Substitutions in a nanobody modelled against a Ruminococcus minor capsid protein

The target is a minor capsid protein from Ruminococcus sp., possibly a single domain of it: MAGVTITLNMAAVKERLQEAAQRAVADTAMAALKDCNYYCKQDQGQLIASSQIHSEPEKGILRWKTPYARRQYYLDAARKKPNPNARKMWAHHAASVHGAEWLLRMQTAFTKYAKER

The starting binder is a 124-residue nanobody (VHH): QVQLVESGGGSVQAGGSLRLSCAASGSTSSNTFMAWFRQAPGKGREGVAVINRSIYYADAVKGRFTISQDNAKNTLYLQMNSLKPEDTAMYYCAAQDIKIDTDDMTMRFGPFYWGQGTQVTVSS

A model of the two together, with the target as the first chain:
Amino acid sequence: MAGVTITLNMAAVKERLQEAAQRAVADTAMAALKDCNYYCKQDQGQLIASSQIHSEPEKGILRWKTPYARRQYYLDAARKKPNPNARKMWAHHAASVHGAEWLLRMQTAFTKYAKER
Amino acid sequence: QVQLVESGGGSVQAGGSLRLSCAASGSTSSNTFMAWFRQAPGKGREGVAVINRSIYYADAVKGRFTISQDNAKNTLYLQMNSLKPEDTAMYYCAAQDIKIDTDDMTMRFGPFYWGQGTQVTVSS
């Protein structure tokens, strides 16, 4: 009459924690997208718009998808049109400045979602 | 898959020093954010220090704690000097892999990893 209960309890705990983690990642990815786009070149707005269309926050994936995104990533921001904060390597810069906030946000969101239901 | 194991905790009198270590095993990279968090009894978990290319400290520990890492050994350190009773907490190592692939201009958040913690107790 021994040993079966542990496996079932661990499986249910794993599923709840995995769901909480996925939701915490989505929340953090959406915040990180905003932080990255704060530094993203806004010329005609195509880079930022592509990131809103092609990102998959529920998977923790941010994506800038235009024909010249990689080239624009490494070029100096020669024009300070509507975004004076625009710079090359905007995702690396955002991670350098905001990475601690993202880690804290993710832990806080995970704790919140792990307690629901 | 990353596993984190903390060590170096213990009991010390106020004003003393401790050095925490966190051994990381599995796949880590130079773009992995490593951090120390702590949790005092009955309180929420709070960030202490974060390291990647730059370093962040919580205000309560600035000037007293130093975060560092040895990439060759995949080890994160927290040197804690001038310890106070309010530093008493379970200290956790954490890691988040944030990978930027510039070939397709994608940033990916990897899994968030925690260690099991190491206790630090500071008596007056």
């Amino acid at each position: 009459m021994a040993g079966v209960t542990i496996t079932l309890n661990m499986a249910a705990v794993k599923e709840r924690l995995q769901e909480a983690a996925q939701r915490a990642v989505a929340d953090t990815a959406m915040a990180a997208l905003k932080d990255c786009n704060y530094y993203c070149k806004q010329d005609q707005g195509q880079l930022i718009a592509s990131s809103q269309i092609h990102s998959e926050p529920e998977k923790g994936i941010l994506r800038w998808k235009t024909p010249y995104a990689r080239r624009q990533y490494y070029l100096d921001a020669a024009r300070k049109k509507p975004n004076p904060n625009a710079r090359k390597m905007w995702a690396h810069h955002a991670a350098s400045v905001h990475g601690a906030e993202w880690l804290l946000r993710m832990q806080t969101a995970f704790t919140k979602y792990a307690k629901e239901r | 898959q990353v596993q984190l194991v903390e060590s170096g905790g213990g009991s010390v009198q106020a004003g003393g020093s401790l050095r925490l270590s966190c051994a990381a095993s599995g796949s880590t990279s130079s773009n992995t954010f490593m951090a120390w968090f702590r949790q005092a009894p009955g309180k929420g978990r709070e960030g202490v220090a974060v390291i990647n290319r730059s370093i962040y400290y919580a205000d309560a520990v600035k000037g007293r704690f130093t975060i560092s890492q040895d990439n060759a050994k995949n080890t994160l350190y927290l040197q804690m000097n001038s310890l106070k009773p309010e530093d008493t907490a379970m200290y956790y190592c954490a890691a988040q892999d944030i990978k930027i692939d510039t070939d397709d201009m994608t940033m990916r958040f990897g899994p968030f990893y925690w260690g099991q913690g190491t206790q630090v107790t500071v008596s007056s």

Residues are numbered sequentially along each chain, not by an antibody scheme. All structures and binding outcomes described here come from computational prediction, and none has been measured.

The site combines several target helices with a strand running from G60 to W64. The nanobody's CDR3 loop lies along that strand, making backbone hydrogen bonds, and reaches helical residues around A29, Y73, H92 and W102. CDR1, CDR2 and part of the framework face the target helix that runs through S96, A100, L103 and Q107. Each round makes a substitution in the parent, meaning the best design so far, and is judged against it.

In round 1, S54Q in CDR2 is predicted to be tolerated, with little change from the parent. The binder's serine forms a hydrogen bond to the backbone of target S96, whereas the longer glutamine simply rests against that residue. The new contact may make up for the bond, or the bond may be worth little. With nothing gained, the starting design remains the parent.

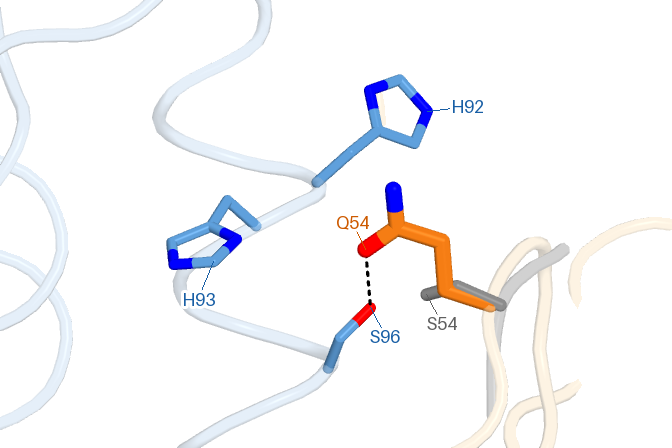
S54Q near target H92, H93 and S96, with the old binder laid onto the new pose; in the close-ups the old side chain is gray, the new one orange and target residues blue. Here and below, any dashes link polar atoms that lie close in one sampled model; the discussion ignores those that don't recur across predictions.

Round 2 makes R108D in CDR3, and predicted affinity decreases. The binder's arginine lies against target I61 and close to the like charge of target R63, so reversing the charge looks attractive on paper. Yet the aspartate forms no salt bridge and only grazes target K59, G60 and I61. Arginine's long aliphatic stem probably supplies packing that outweighs any repulsion, and R108 stays.

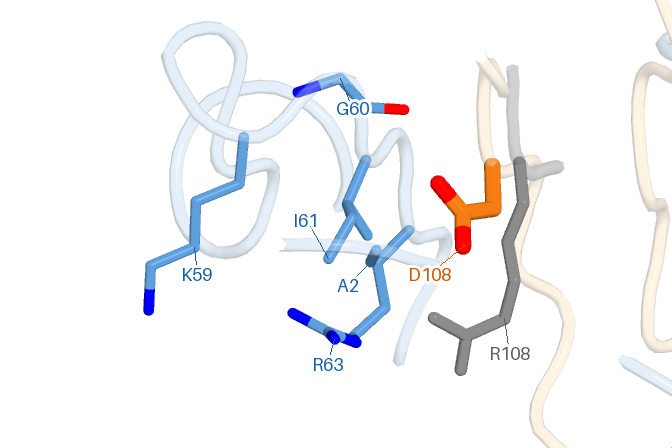
R108D with target K59, G60, I61 and R63.

With M107L in round 3, the modelled interface improves. This CDR3 methionine touches target C36, L62, A91 and W102. Leucine keeps the backbone hydrogen bond to L62 and the contacts with L62 and W102, while giving up the others. Nearby, binder T106 gains contact with target R63, and binder F109 with target M106, though binder T102 loses a backbone hydrogen bond to target R70. A less flexible hydrophobic side chain of the right shape may seat the loop better. M107L is carried forward.

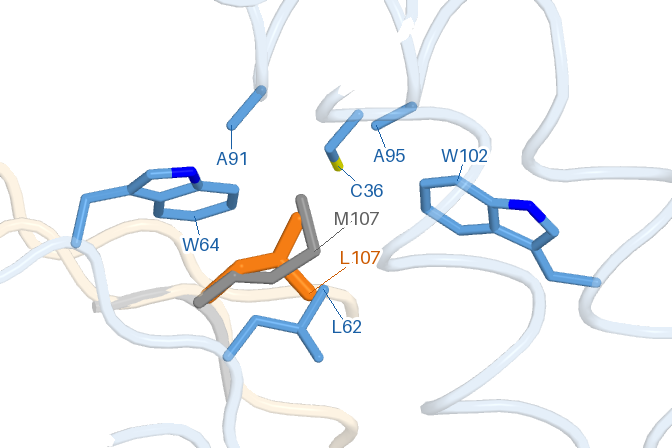
M107L among target C36, L62, W64, A91 and W102.

Round 4 tries F33W in CDR1, which leaves predicted affinity essentially unchanged. Phenylalanine sits over target G99, while the larger tryptophan meets target A95 and S96 instead. This stretch of helix has small side chains and appears to accommodate either ring, with no clear reward for extra bulk. The parent keeps F33.

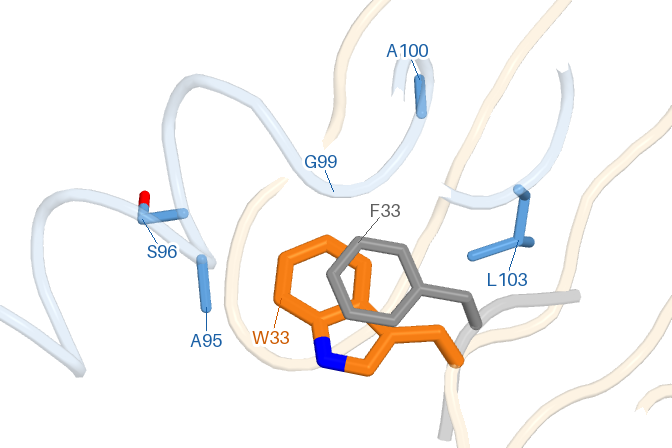
F33W beside target A95, S96, G99, A100 and L103.

F109H, in round 5, is predicted to be severely damaging. In the parent, this CDR3 phenylalanine nestles among target T28, A29, A32, G60, W102 and M106, and its backbone forms a hydrogen bond with G60. The histidine variant cannot be placed reliably on the target, so there are no new contacts to interpret. A plausible cause is that this largely nonpolar pocket offers poor partners for histidine's ring nitrogens.

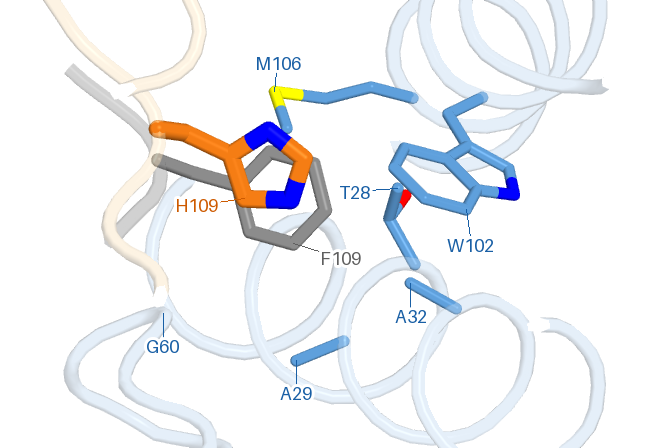
F109H with target T28, A29, A32, G60, W102 and M106.

Round 6 substitutes the same position with F109L, which is expected to reduce affinity. Leucine preserves the backbone bond to target G60 and still touches T28, A29 and W102, but it no longer reaches A32 or M106. It does less harm than histidine, suggesting that the pocket needs both nonpolar character and enough volume to fill it. Phenylalanine provides both and is retained.

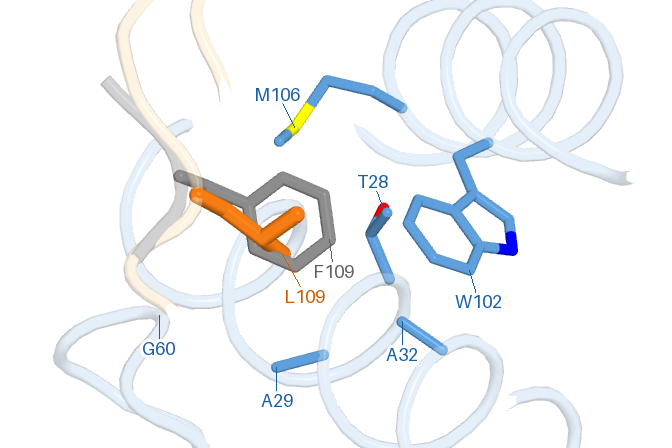
F109L with target T28, A29, A32, G60, W102 and M106.

In round 7, Y56A in CDR2 greatly increases predicted affinity. The parent's tyrosine leans on target L104, whereas alanine sits against target A100 and E101. Contacts shift elsewhere too: binder R45 gains a backbone hydrogen bond to target T111, and binder Q96 and I98 reach target L103, while the framework's A35 and F37 lose contact with it. The likely explanation is that tyrosine's bulk holds the nanobody in a less favorable position against the helix. The new parent is Y56A+M107L.

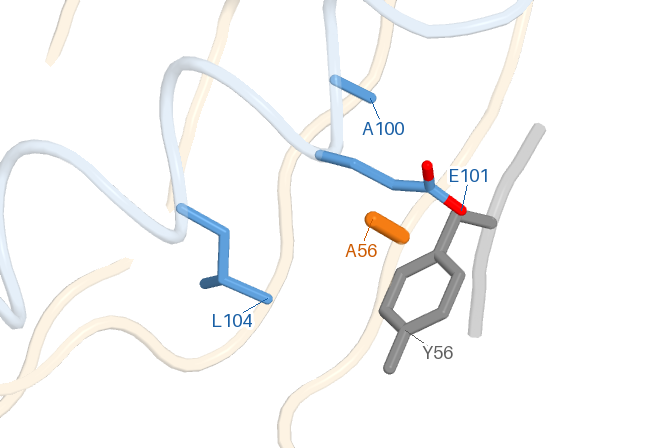
Y56A next to target A100, E101 and L104.

The modelled interface deteriorates with D97S in round 8. Neither aspartate nor serine at this CDR3 position makes a consistent contact with the target, so direct interactions do not explain the result. The neighboring binder I98 does lose touch with target L103, which hints that D97 helps shape the loop. The aspartate is kept.

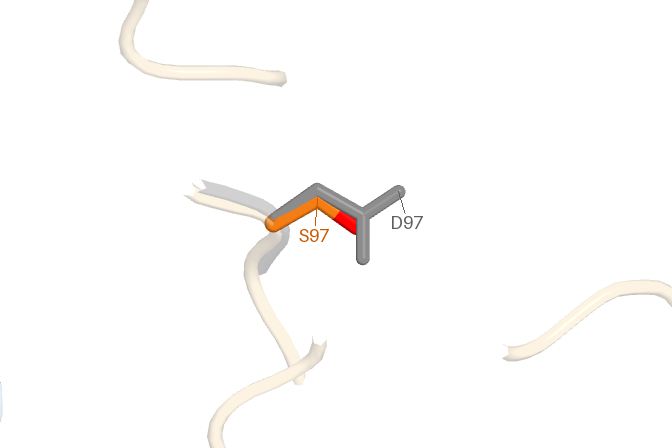
D97S, with no target residue close enough to be drawn.

Round 9 introduces I100Y in CDR3, and predicted affinity decreases sharply. Tyrosine touches target A91 and H92, just as isoleucine does, so the differences lie elsewhere. Binder T102 and T106 gain hydrogen bonds, but T102 loses contact with target Y73, binder I98 with target L103, and binder S54 loses its bond to target S96. The ring may fit only by displacing its surroundings. The substitution is dropped.

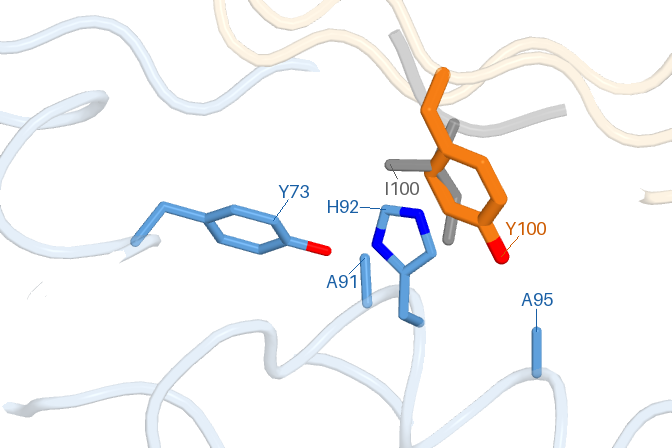
I100Y near target Y73, A91, H92 and A95.

In round 10, M105Y is predicted to be highly damaging. This CDR3 methionine lies among target W64, A69 and Y73, and its backbone pairs with that of W64. With tyrosine, no dependable bound arrangement emerges. Methionine is slender and can bend between aromatic neighbors, which a rigid ring probably cannot do. The parent is unchanged.

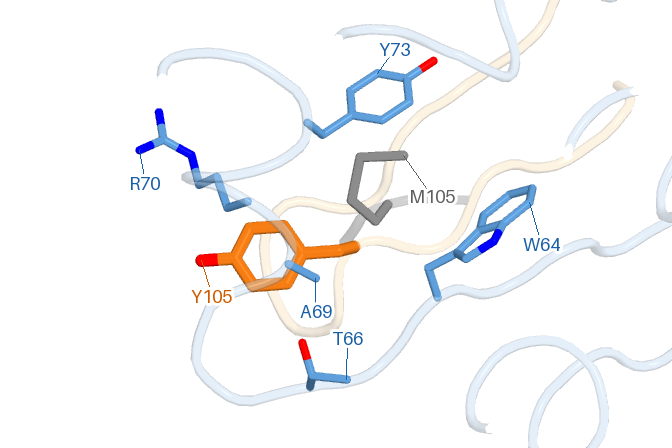
M105Y with target W64, T66, A69, R70 and Y73.

T102L, the CDR3 substitution of round 11, is expected to reduce affinity substantially. Threonine contacts target Y73 and Y74 and forms a hydrogen bond to Y74. Leucine touches both rings but cannot make that bond, and farther away binder R45, A56 and I98 lose their interactions with target T111, A100 and L103, respectively. Because leucine changes size, branching and polarity at once, this round alone cannot say which matters. Threonine stays.

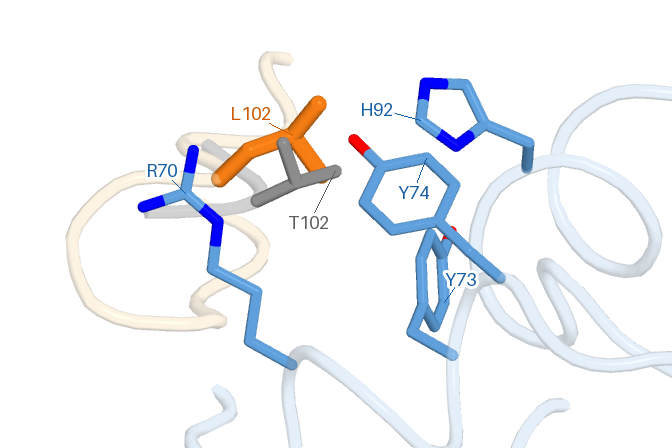
T102L beside target R70, Y73, Y74 and H92.

Round 12 makes L107I, and the modelled interface deteriorates markedly. Isoleucine keeps the backbone bond and contact with target L62, but touches W64 and A91 in place of W102. Binder F109 also loses contact with target T28. Leucine and isoleucine are isomers, so shape is the likely issue: branching next to the backbone may suit this spot poorly. Both methionine and leucine lack that branch and reach target W102. L107 is retained.

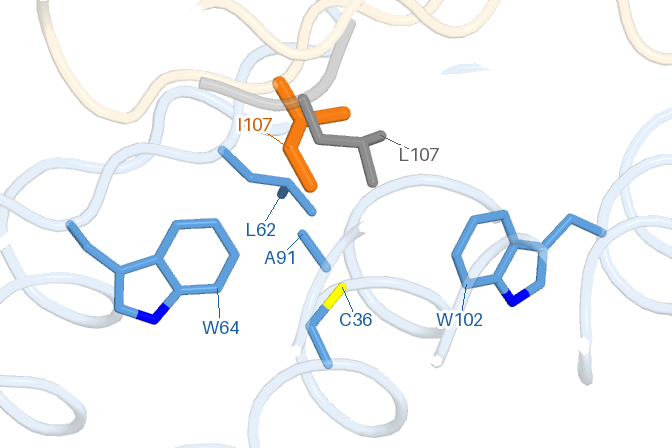
L107I among target C36, L62, W64, A91 and W102.

With I98W in round 13, predicted affinity decreases steeply. The CDR3 isoleucine rests on target W102 and L103, while tryptophan leaves both and touches A95. Binder F33 picks up target W102, but both F33 and binder A56 lose target A100. The indole seems too large for isoleucine's place and appears to disturb the surrounding packing, so it is not adopted.

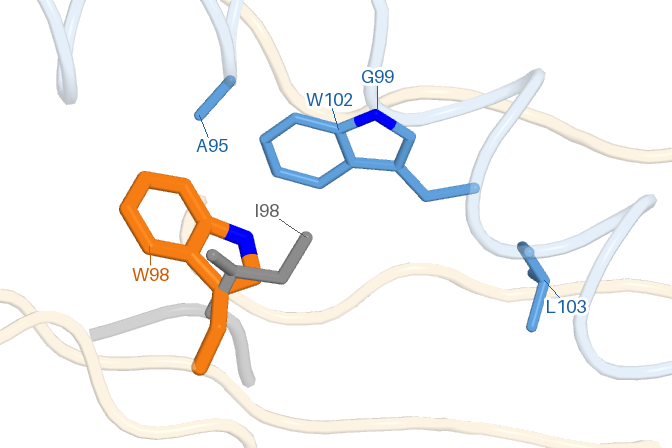
I98W near target A95, G99, W102 and L103.

Round 14 tests Q96S in the binder's CDR3, and it is predicted to be advantageous. Glutamine presses against target L103 and M106, whereas serine only brushes L103. The contacts alone do not account for a gain. One possibility is that shortening the side chain relieves crowding or removes a polar amide from a hydrophobic patch. The parent becomes Y56A+Q96S+M107L.

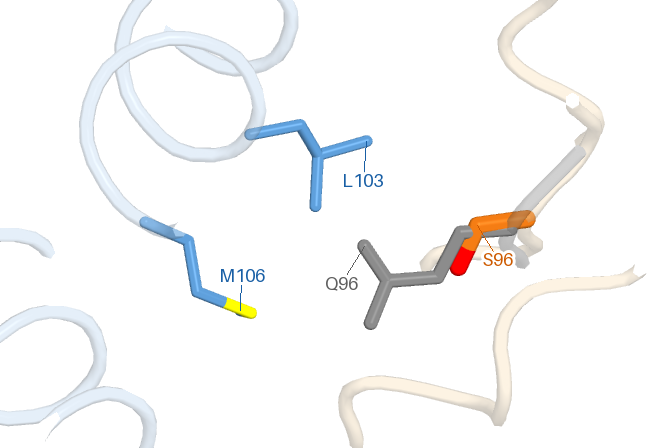
Q96S in the binder, beside target L103 and M106.

In round 15, M105W is expected to reduce affinity greatly. Tryptophan keeps contact with target Y73 but shifts toward R70 and Y74, giving up methionine's contacts with W64 and A69 and the backbone hydrogen bond to W64. Together with the tyrosine result, this suggests that a bulky ring cannot fit here while the loop stays paired with the target strand. M105 remains.

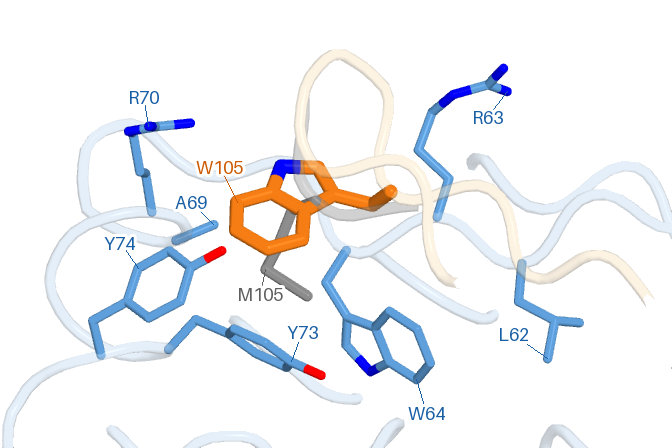
M105W with target W64, A69, R70, Y73 and Y74.

T102V, in round 16, is predicted to be tolerated, performing about as well as the parent. Valine has nearly the shape of threonine and keeps the contacts with target Y73 and Y74, but has no hydroxyl to bond with Y74. That hydrogen bond therefore seems dispensable, and the damage from leucine more likely reflects its length or branching. Without a gain, the parent keeps threonine.

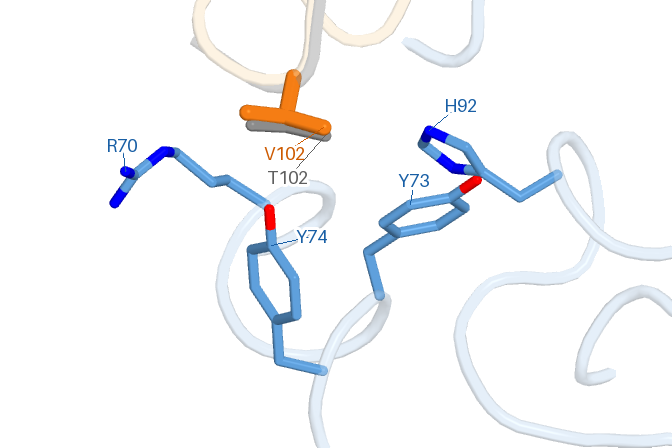
T102V beside target R70, Y73, Y74 and H92.

Round 17 brings F112L in CDR3, and the modelled interface deteriorates badly. Phenylalanine contacts target L103, whereas leucine finds no lasting partner on the target. Binder I98 and F109 lose their contacts with L103 as well. The ring may hold together a hydrophobic cluster around this target leucine, so its value could exceed its own modest contact. F112 is kept.

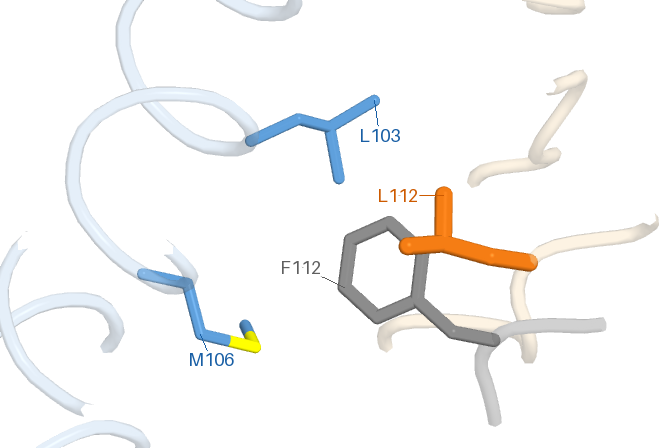
F112L near target L103 and M106.

In round 18, I100H is predicted to be very damaging. The binder's isoleucine lies against target A91 and H92, but the histidine variant yields no trustworthy model of the complex. As tyrosine also fares poorly, this spot seems to prefer a compact aliphatic side chain to a ring bearing polar atoms. The parent stands.

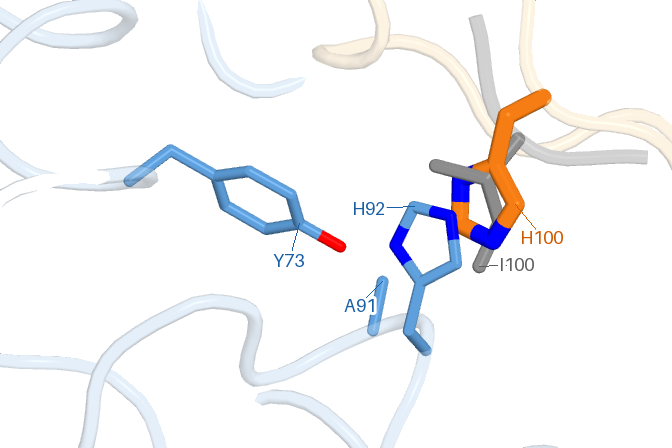
I100H with target Y73, A91 and H92.

The best design overall is Y56A+Q96S+M107L. Its interface is modelled with confidence, and its predicted affinity is far higher than that of the starting nanobody.

Its sequence is: QVQLVESGGGSVQAGGSLRLSCAASGSTSSNTFMAWFRQAPGKGREGVAVINRSIAYADAVKGRFTISQDNAKNTLYLQMNSLKPEDTAMYYCAASDIKIDTDDMTLRFGPFYWGQGTQVTVSS

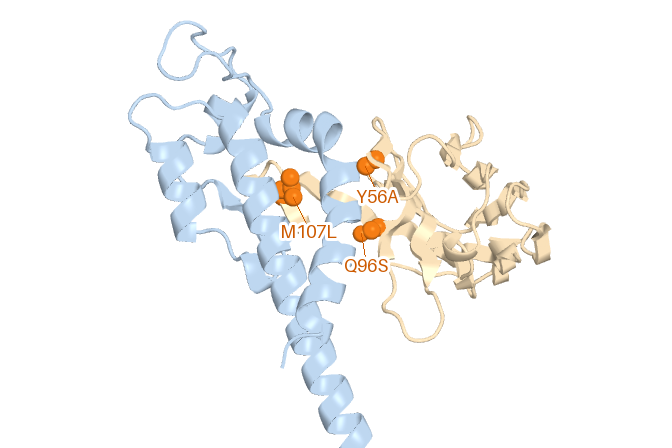
The whole final complex, with the target in pale blue, the binder in pale orange and the side chains that differ from the start as orange spheres.

Against this target, the predictions favor a CDR3 that pairs with the exposed strand, through backbone hydrogen bonds from binder positions 105, 107 and 109 to target W64, L62 and G60. The preferred side chains are a flexible methionine at 105, leucine at 107 and phenylalanine at 109, where it fills the nonpolar pocket by target A32 and W102. Between them, arginine at 108 is preferred to aspartate despite the nearby positive charge.

Against the helices, the models favor isoleucine at binder 98 and phenylalanine at 112 around target L103, isoleucine at binder 100 beside target A91 and H92, and a small branched threonine or valine at binder 102 against target Y73 and Y74. Small residues do better than the originals at binder 56 and 96, while 33 and 54 accept the replacements tried. Binder D97 is worth keeping despite having no steady target contact, and the salt bridge from binder D103 to target R70 is present but untested.

The predictions argue against rings at binder 98, 100 and 105, leucine at 102, isoleucine at 107, and smaller or more polar replacements for the phenylalanines at 109 and 112. Overall, they favor side chains that match the available space over added bulk.